Target: *Pseudomonas* phage tail assembly protein

Target sequence: MNTEAQTPKTNPNEFKLLEPIQAHGEPVLSVTLKRPTVRQCREIGQLPYRIEKDESVGLNLDVVVKYIIVCAGIPGSSVEQMDVTDLNTIGWALAGFFMASPKKQAEEAKAAMEAEASAG

Starting minibinder sequence: SSFKLSDEEFERRLRERAEKDLKLLEEIAEKLPTMTPEEFKEAFKEVRRKVLPPNALYMLMLVTMLKNGSASVEQAKEMYKQYIEDIIKAQ

The predicted pose of the binder on its target:
């Protein structure tokens, strides 16, 4: 009995909102995040996440809002209309952009493996 | 003192580790509904010990998303698989 069939493939960077928000004079039903440029990151000046003393990961919500503005291309007043659960979900997706730079991660992963082999 | 891996050997070793990483992620996801705070801290330590350091940070984010209900285990596994493929393609 699969009355709520799984939605077909979706863009992992597209997020349907619980309630529409108003952006640029239009109702917006979903936001799509683009990875921020280095310039945008430098202008914001902070990561949207922090690593806690107990090594858990937390969101910096005021910074998350700044990243939504530039990554989704909507005004800050539109972000303030979002349900907080949408804010939380999108905040974690933004954190993922910073933890996955494929080229940098490849270089570091290879170096780490080479270091392990040399130590063994 | 520097040992160098070929691109092919790096890919092979990375895929091999990723299989173990995905099993670890799944095991943590299965236990999360009943984990105490102490068990969660131990799960984080286990990730840091078993997962290659640059990948461990990404895995810790995925575990946090599972804990918060921000991702299903299947979504988290697909995110990790894509992360590994992106690394392989970028080398």

All structures and binding outcomes described here were predicted computationally rather than measured.

## Mutant 1: N55H/L60K

Both swaps lay in binder helix 3, where Asn55 grazed target Ala109 and Leu60 had no steady contact. Predicted affinity improved greatly over the starting design, and this mutant became the reference for subsequent swaps. His55 only brushed target Gln105 and Ala109, whereas Lys60 formed a salt bridge with target Glu55. Binder Ser70 also gained a hydrogen bond to target Trp92. The new charge pair was the likeliest contributor, although neither swap was tested alone.

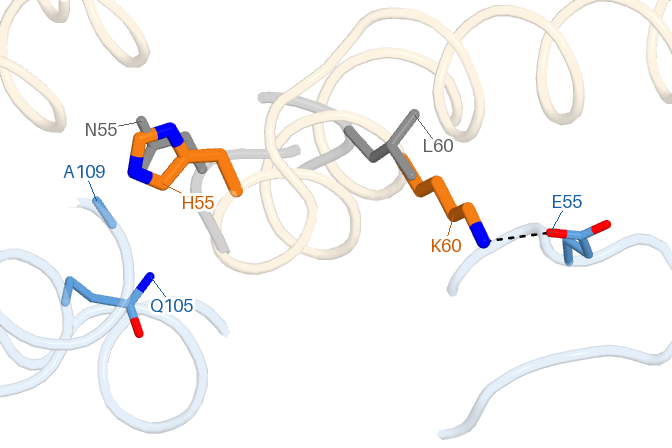
N55H/L60K near target Glu55, Gln105 and Ala109, with old side chains in gray, new ones in orange and target residues in blue. These views use one predicted model apiece and draw its polar contacts as dashes; only those that persist from model to model count as bonds in the text.

## Mutant 2: E39D/T64S

Binder Glu39, in helix 2, made no lasting contact. Thr64, in helix 3, packed against target Ser56 and Val57 and hydrogen-bonded to the Val57 backbone. The swaps were predicted to stabilize the complex and were carried forward. Asp39 remained unengaged and Ser64 kept threonine's contacts, but binder Phe40 now touched target Asp54, and binder Lys67 formed a salt bridge with it. The smaller serine may have let the binder settle closer while retaining a hydroxyl.

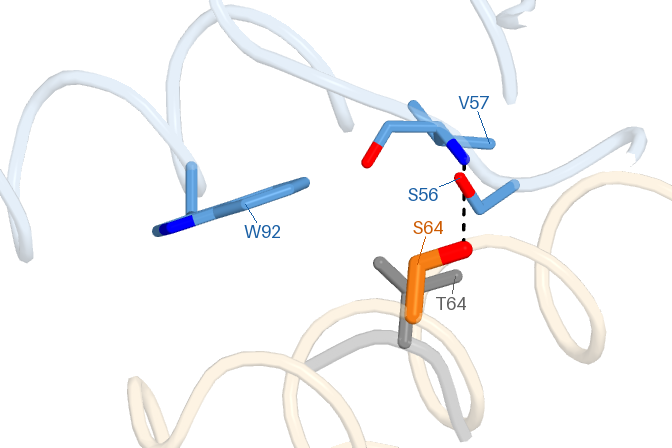
T64S with target Ser56, Val57 and Trp92.

## Mutant 3: S70F/I87L

Ser70, in a binder loop, hydrogen-bonded to target Asn88 and Trp92, while Ile87, in helix 4, rested on target Gln105 and Ala106. The mutant was expected to bind far less tightly than the reference. Phe70, lacking a hydroxyl, lost both hydrogen bonds and merely packed against Asn88. Leu87 shifted from Ala106 toward target Pro102, and binder Leu52 and Pro54 left target Ala112. Either the lost polar contacts or the altered packing could have been responsible.

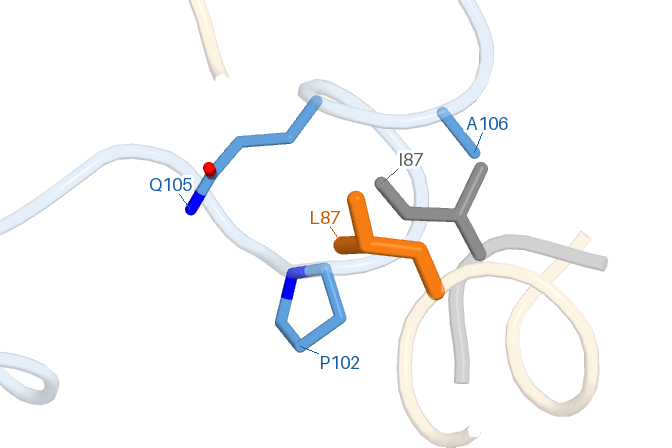
I87L with target Pro102, Gln105 and Ala106.

## Mutant 4: M65L/I87L

I87L was next paired with a swap at binder Met65, which lay against target Trp92 from helix 3. This mutant was expected to fall far short of the reference. Leu65 still touched Trp92, but Leu87 contacted only target Pro102, and the binder again lost its packing on target Ala112. Two large losses sharing I87L suggested that leucine's branching fitted poorly here, though both partner swaps may have contributed.

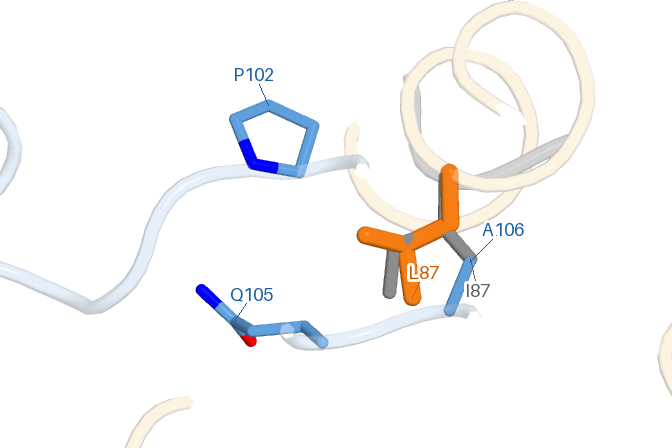
I87L beside target Pro102, Gln105 and Ala106.

## Mutant 5: F44L/R48L

In binder helix 2, Phe44 packed against Glu55 and Ser56 of a target strand, and Arg48 formed a salt bridge with Glu55. According to the prediction, the swaps made the binder no better or worse at holding the target, and the reference was kept. Leu44 touched only Glu55, and Leu48 disengaged. Binder Lys60 gained a hydrogen bond to the Glu55 backbone, which may have offset the missing bridge.

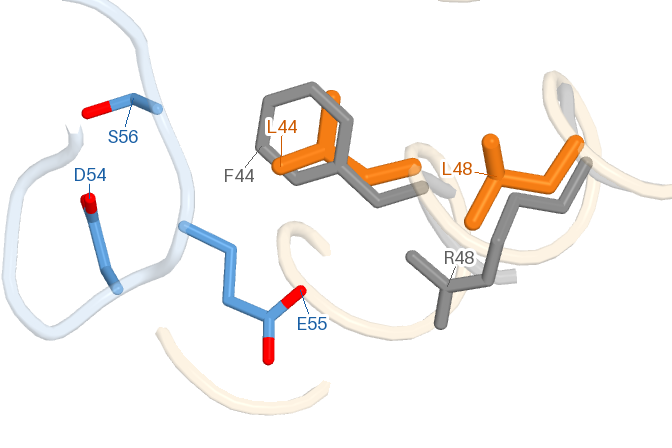
F44L/R48L with target Asp54, Glu55 and Ser56.

## Mutant 6: D7S/I87V

Asp7, in binder helix 1, formed a salt bridge with target Lys110, and Ile87 contacted target Gln105 and Ala106. Predicted affinity was essentially unchanged, so neither swap was adopted at this point. Ser7 made no steady contact, suggesting that the bridge was dispensable. Val87 preserved both of isoleucine's contacts, plausibly because valine, unlike leucine, shares its branch at the β-carbon.

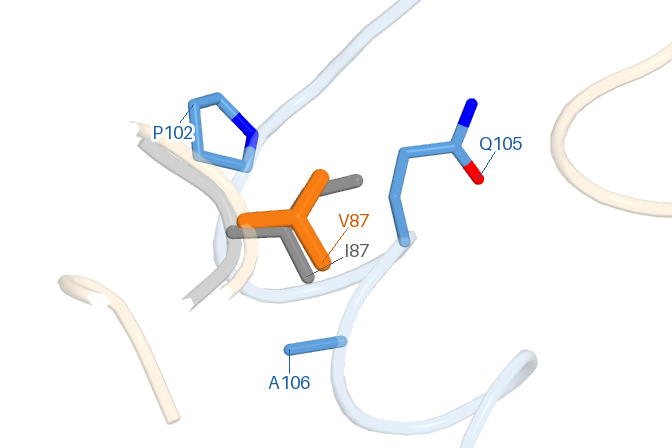
I87V with target Pro102, Gln105 and Ala106.

## Mutant 7: F44W/S64N

Binder Phe44 lay on target Glu55 and Ser56, while Ser64 packed on target Ser56 and Val57 and bonded to the Val57 backbone. The swaps strongly destabilized the modelled complex. Trp44 lost steady contact, and Asn64 only skimmed the strand, without the hydrogen bond. Binder Phe40 and Arg48 also lost their contacts with this region. The larger side chains probably could not be accommodated against the strand.

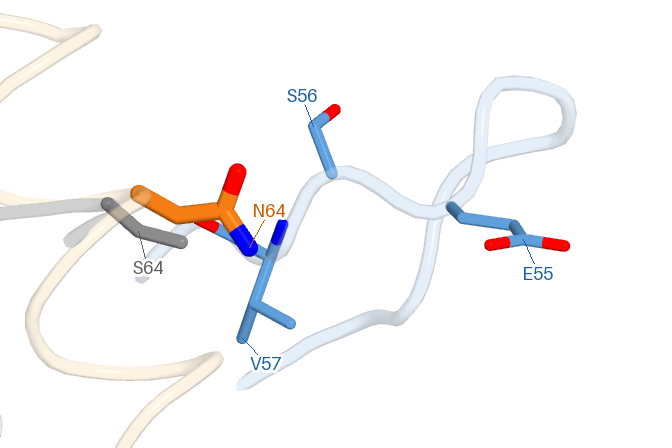
S64N with target Glu55, Ser56 and Val57.

## Mutant 8: K60L/K67R

Two lysines of binder helix 3 were replaced: Lys60, which formed a salt bridge with target Glu55, and Lys67, which formed one with target Asp54. The mutant was predicted to bind less tightly than the reference. Arg67 maintained its bridge, but Leu60 only grazed target Glu55 and Val57, and binder Phe40 disengaged. Since restoring leucine removed the charge pair gained in mutant 1, the result supported a role for Lys60.

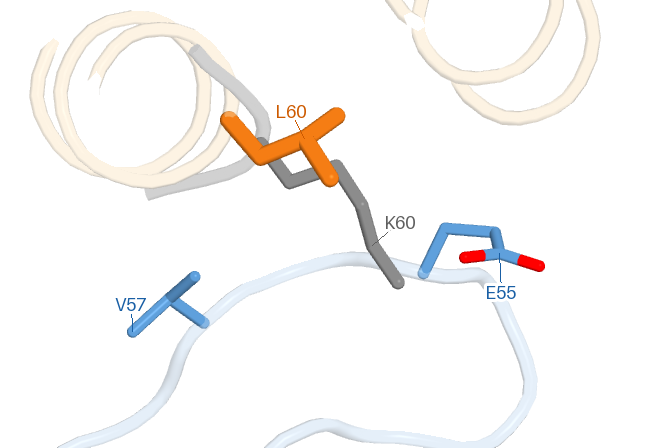
K60L with target Glu55 and Val57.

## Mutant 9: L5F/R17K

Leu5, in the binder's N-terminal loop, made backbone hydrogen bonds to target Lys110 and Glu114 and packed against both and Met113. Arg17, in helix 1, formed a salt bridge with target Glu116. The mutant was expected to equal the reference, which was retained. Phe5 kept the backbone bonds, which need no particular side chain, and its packing moved from Lys110 to target Ala117. Lys17 lost the bridge, which was apparently either minor or compensated.

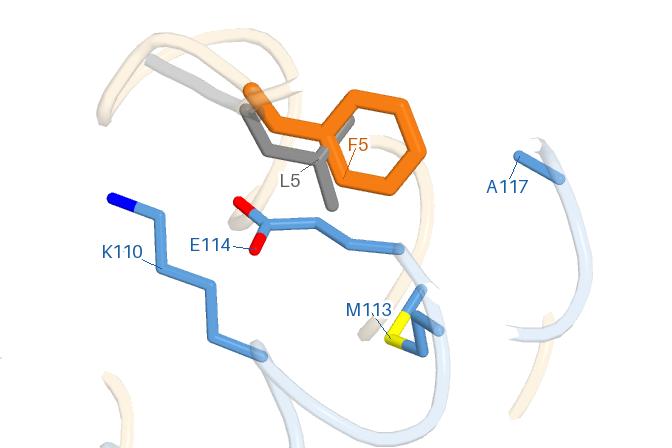
L5F with target Lys110, Met113, Glu114 and Ala117.

## Mutant 10: L14I/M65E

Binder Leu14, in helix 1, touched target Met113, and Met65 touched target Trp92. The prediction made this mutant worse at holding the target. Ile14 kept its contact, and Glu65 even added hydrogen bonds to target Asn88 and Trp92, but binder Phe40 left the target and Met61 lost target Ala95. The cost of removing water from a carboxylate beside a largely nonpolar patch may have outweighed the new bonds.

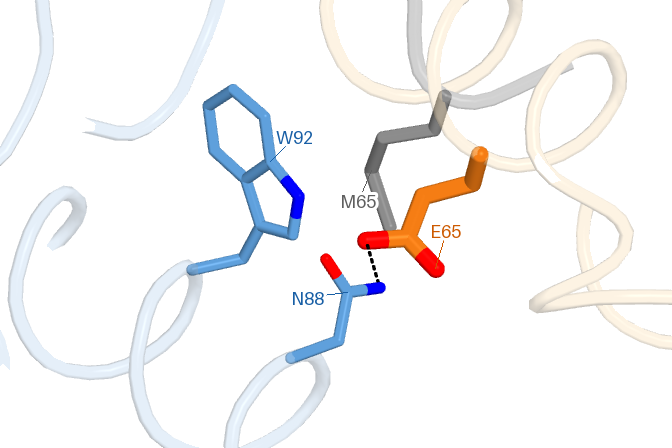
M65E with target Asn88 and Trp92.

## Mutant 11: M61H/M65F

In binder helix 3, Met61 reached across target Val57, Trp92, Ala95, Gly96 and Met99, with Met65 alongside on Trp92. Predicted affinity fell sharply. His61 kept Trp92 but otherwise moved to target Gly58 and Leu59 and hydrogen-bonded to Asn88. Phe65 exchanged Trp92 for Asn88, and the binder's packing on target Ala112 disappeared. Rigid rings seemed unable to follow this surface as flexible methionines did, displacing the helix.

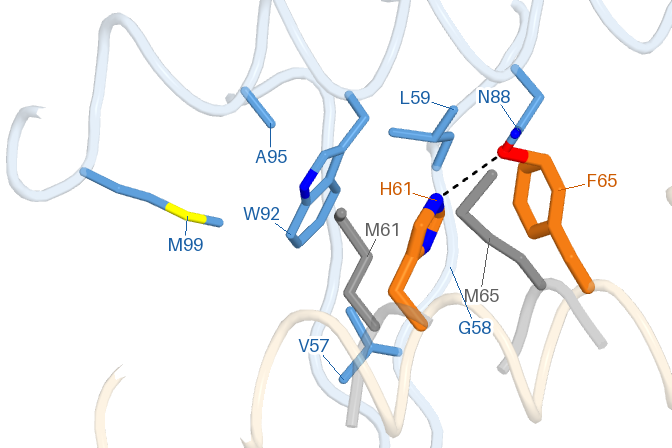
M61H/M65F with target Val57, Gly58, Leu59, Asn88, Trp92, Ala95 and Met99.

## Mutant 12: R17Y/S70Q

Binder Arg17 was paired with target Glu116, and Ser70 hydrogen-bonded to target Asn88 and Trp92. The swaps were predicted to destabilize the complex. Tyr17 replaced the salt bridge with a hydrogen bond and packed on target Met113. Gln70 bonded to Asn88 but no longer to Trp92, and binder Leu52 lost target Ala109 and Ala112. Disturbed packing or the missing Trp92 bond could explain the decline.

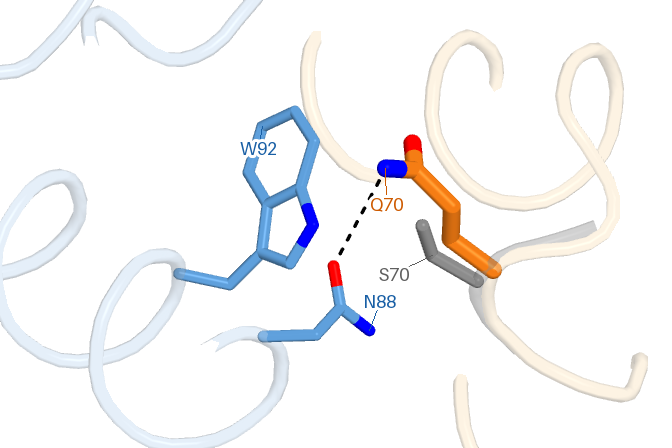
S70Q with target Asn88 and Trp92.

## Mutant 13: D7S/F44L

These swaps replaced binder Asp7, the salt-bridge partner of target Lys110, and Phe44, which rested on target Glu55 and Ser56. The mutant was predicted to bind more tightly and became the reference. Ser7 made no steady contact, while Leu44 spanned target Asp54, Glu55 and Ser56. Binder Lys41 also reached Asp54, although Lys67 lost its bridge there. Leucine may have fitted the strand better with Arg48 still present, unlike in mutant 5, but neither swap was isolated.

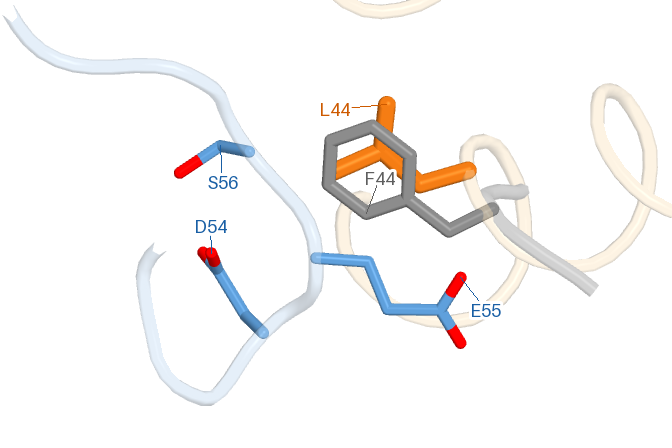
F44L with target Asp54, Glu55 and Ser56.

## Mutant 14: R17F/L44Q

Binder Arg17 bridged to target Glu116, and Leu44 covered target Asp54 through Ser56. The mutant was expected to fall short of the reference. Phe17 touched only target Met113, and the polar Gln44 retained only Glu55. As with Tyr17, binder Leu52 lost target Ala109 and Ala112, suggesting that a ring at position 17 disturbed nearby packing. Reduced coverage of the strand may have added to the loss.

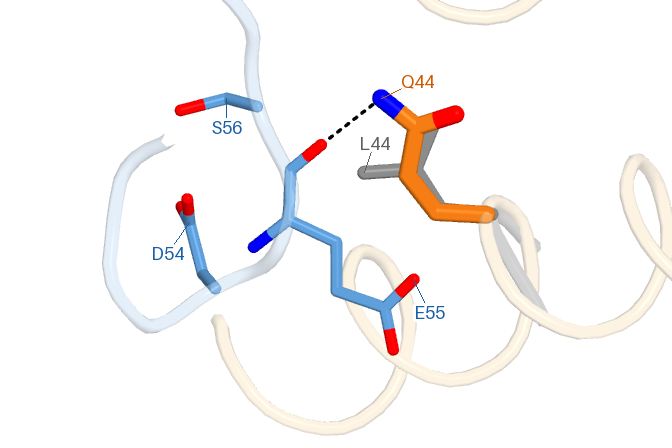
L44Q with target Asp54, Glu55 and Ser56.

## Mutant 15: A56S/Q75E

Neither binder Ala56, in helix 3, nor Gln75, in helix 4, touched the target steadily. In the prediction, the mutant held the target about as well as the reference, and it was not adopted. Both new residues also stayed unengaged, which probably explained the tolerance. Binder Lys4 lost its salt bridge to target Glu114 without evident cost.

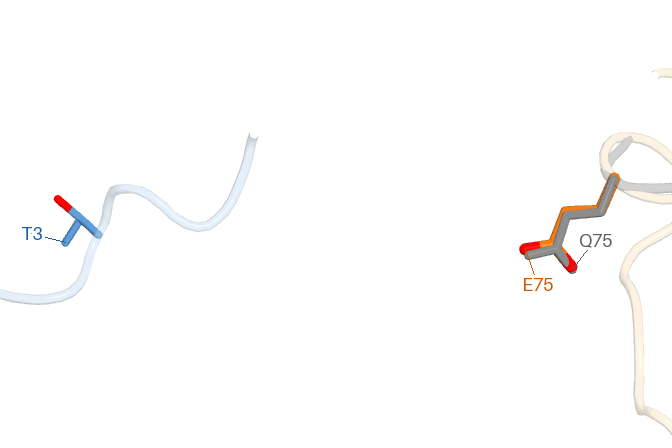
Q75E with target Thr3.

## Mutant 16: F10H/R48K

Phe10, in binder helix 1, packed against target Ala106, Ala109, Lys110 and Met113, while Arg48 formed a salt bridge with target Glu55. Predicted affinity diminished. His10 lost Ala106, Lys48 barely reached Glu55, and binder Leu5 lost its backbone bond to Lys110. Because Arg48 had been replaced without net loss in mutant 5, the more polar ring at position 10 was the likelier cause, though this remained uncertain.

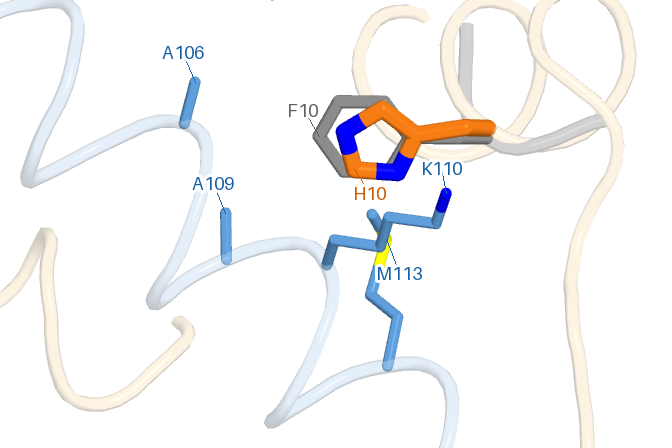
F10H with target Ala106, Ala109, Lys110 and Met113.

## Mutant 17: S2N/F40N

Ser2, at the binder's N-terminus, had no steady contact, whereas Phe40, in helix 2, lay against target Asp54 and Ser56. The swaps were predicted to destabilize the complex. Neither asparagine engaged the target, and binder Leu44 lost Asp54. Removing the phenyl ring probably left this end of the strand poorly covered.

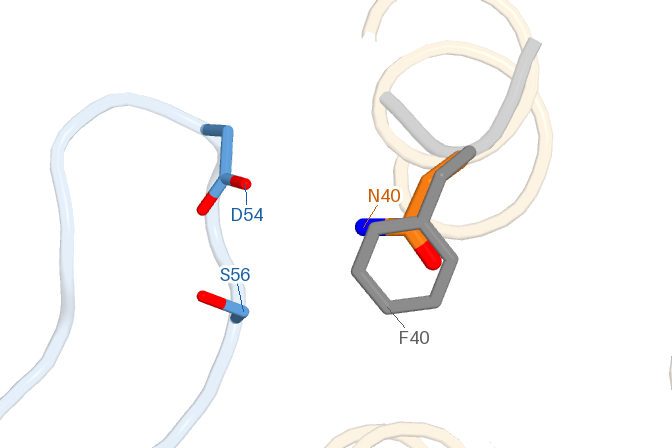
F40N with target Asp54 and Ser56.

## Final design and target preferences

Mutant 13 was the best design overall. It carried D7S/E39D/F44L/N55H/L60K/T64S and was predicted to bind far better than the starting design, with a confidently modelled interface.

Final sequence: SSFKLSSEEFERRLRERAEKDLKLLEEIAEKLPTMTPEDFKEALKEVRRKVLPPHALYMKMLVSMLKNGSASVEQAKEMYKQYIEDIIKAQ

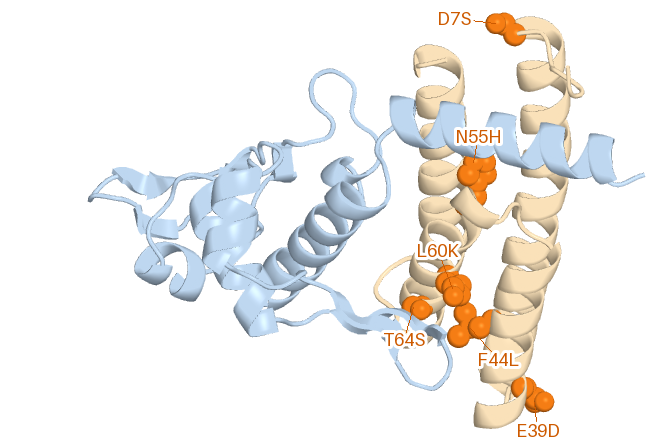
The final complex, with the target in pale blue, the binder in pale orange and side chains differing from the start as orange spheres.

Because swaps came in pairs, preferences at single positions remained inferences. Along target Asp54 to Val57, the predictions favored binder Lys60 opposite Glu55, a small hydroxyl at position 64 bonding to the Val57 backbone, and nonpolar cover from Phe40 and Leu44. Around target Asn88, Trp92 and Met99, they favored flexible methionines at binder positions 61 and 65 and a compact hydrogen-bonding serine at 70. Along the target helix from Pro102 to Met113, they favored binder Phe10, β-branched isoleucine or valine at 87, and continued packing by Leu52. The salt bridges from binder positions 4, 7, 17, 48 and 67 each appeared dispensable in at least one setting.

The predictions argued against polar replacements at binder positions 10, 40, 44 and 65, rings at 17, 61, 65 and 70, tryptophan at 44, asparagine at 64, and leucine at 60 or 87. Overall, they favored close-fitting nonpolar side chains supported by a few well-placed polar contacts.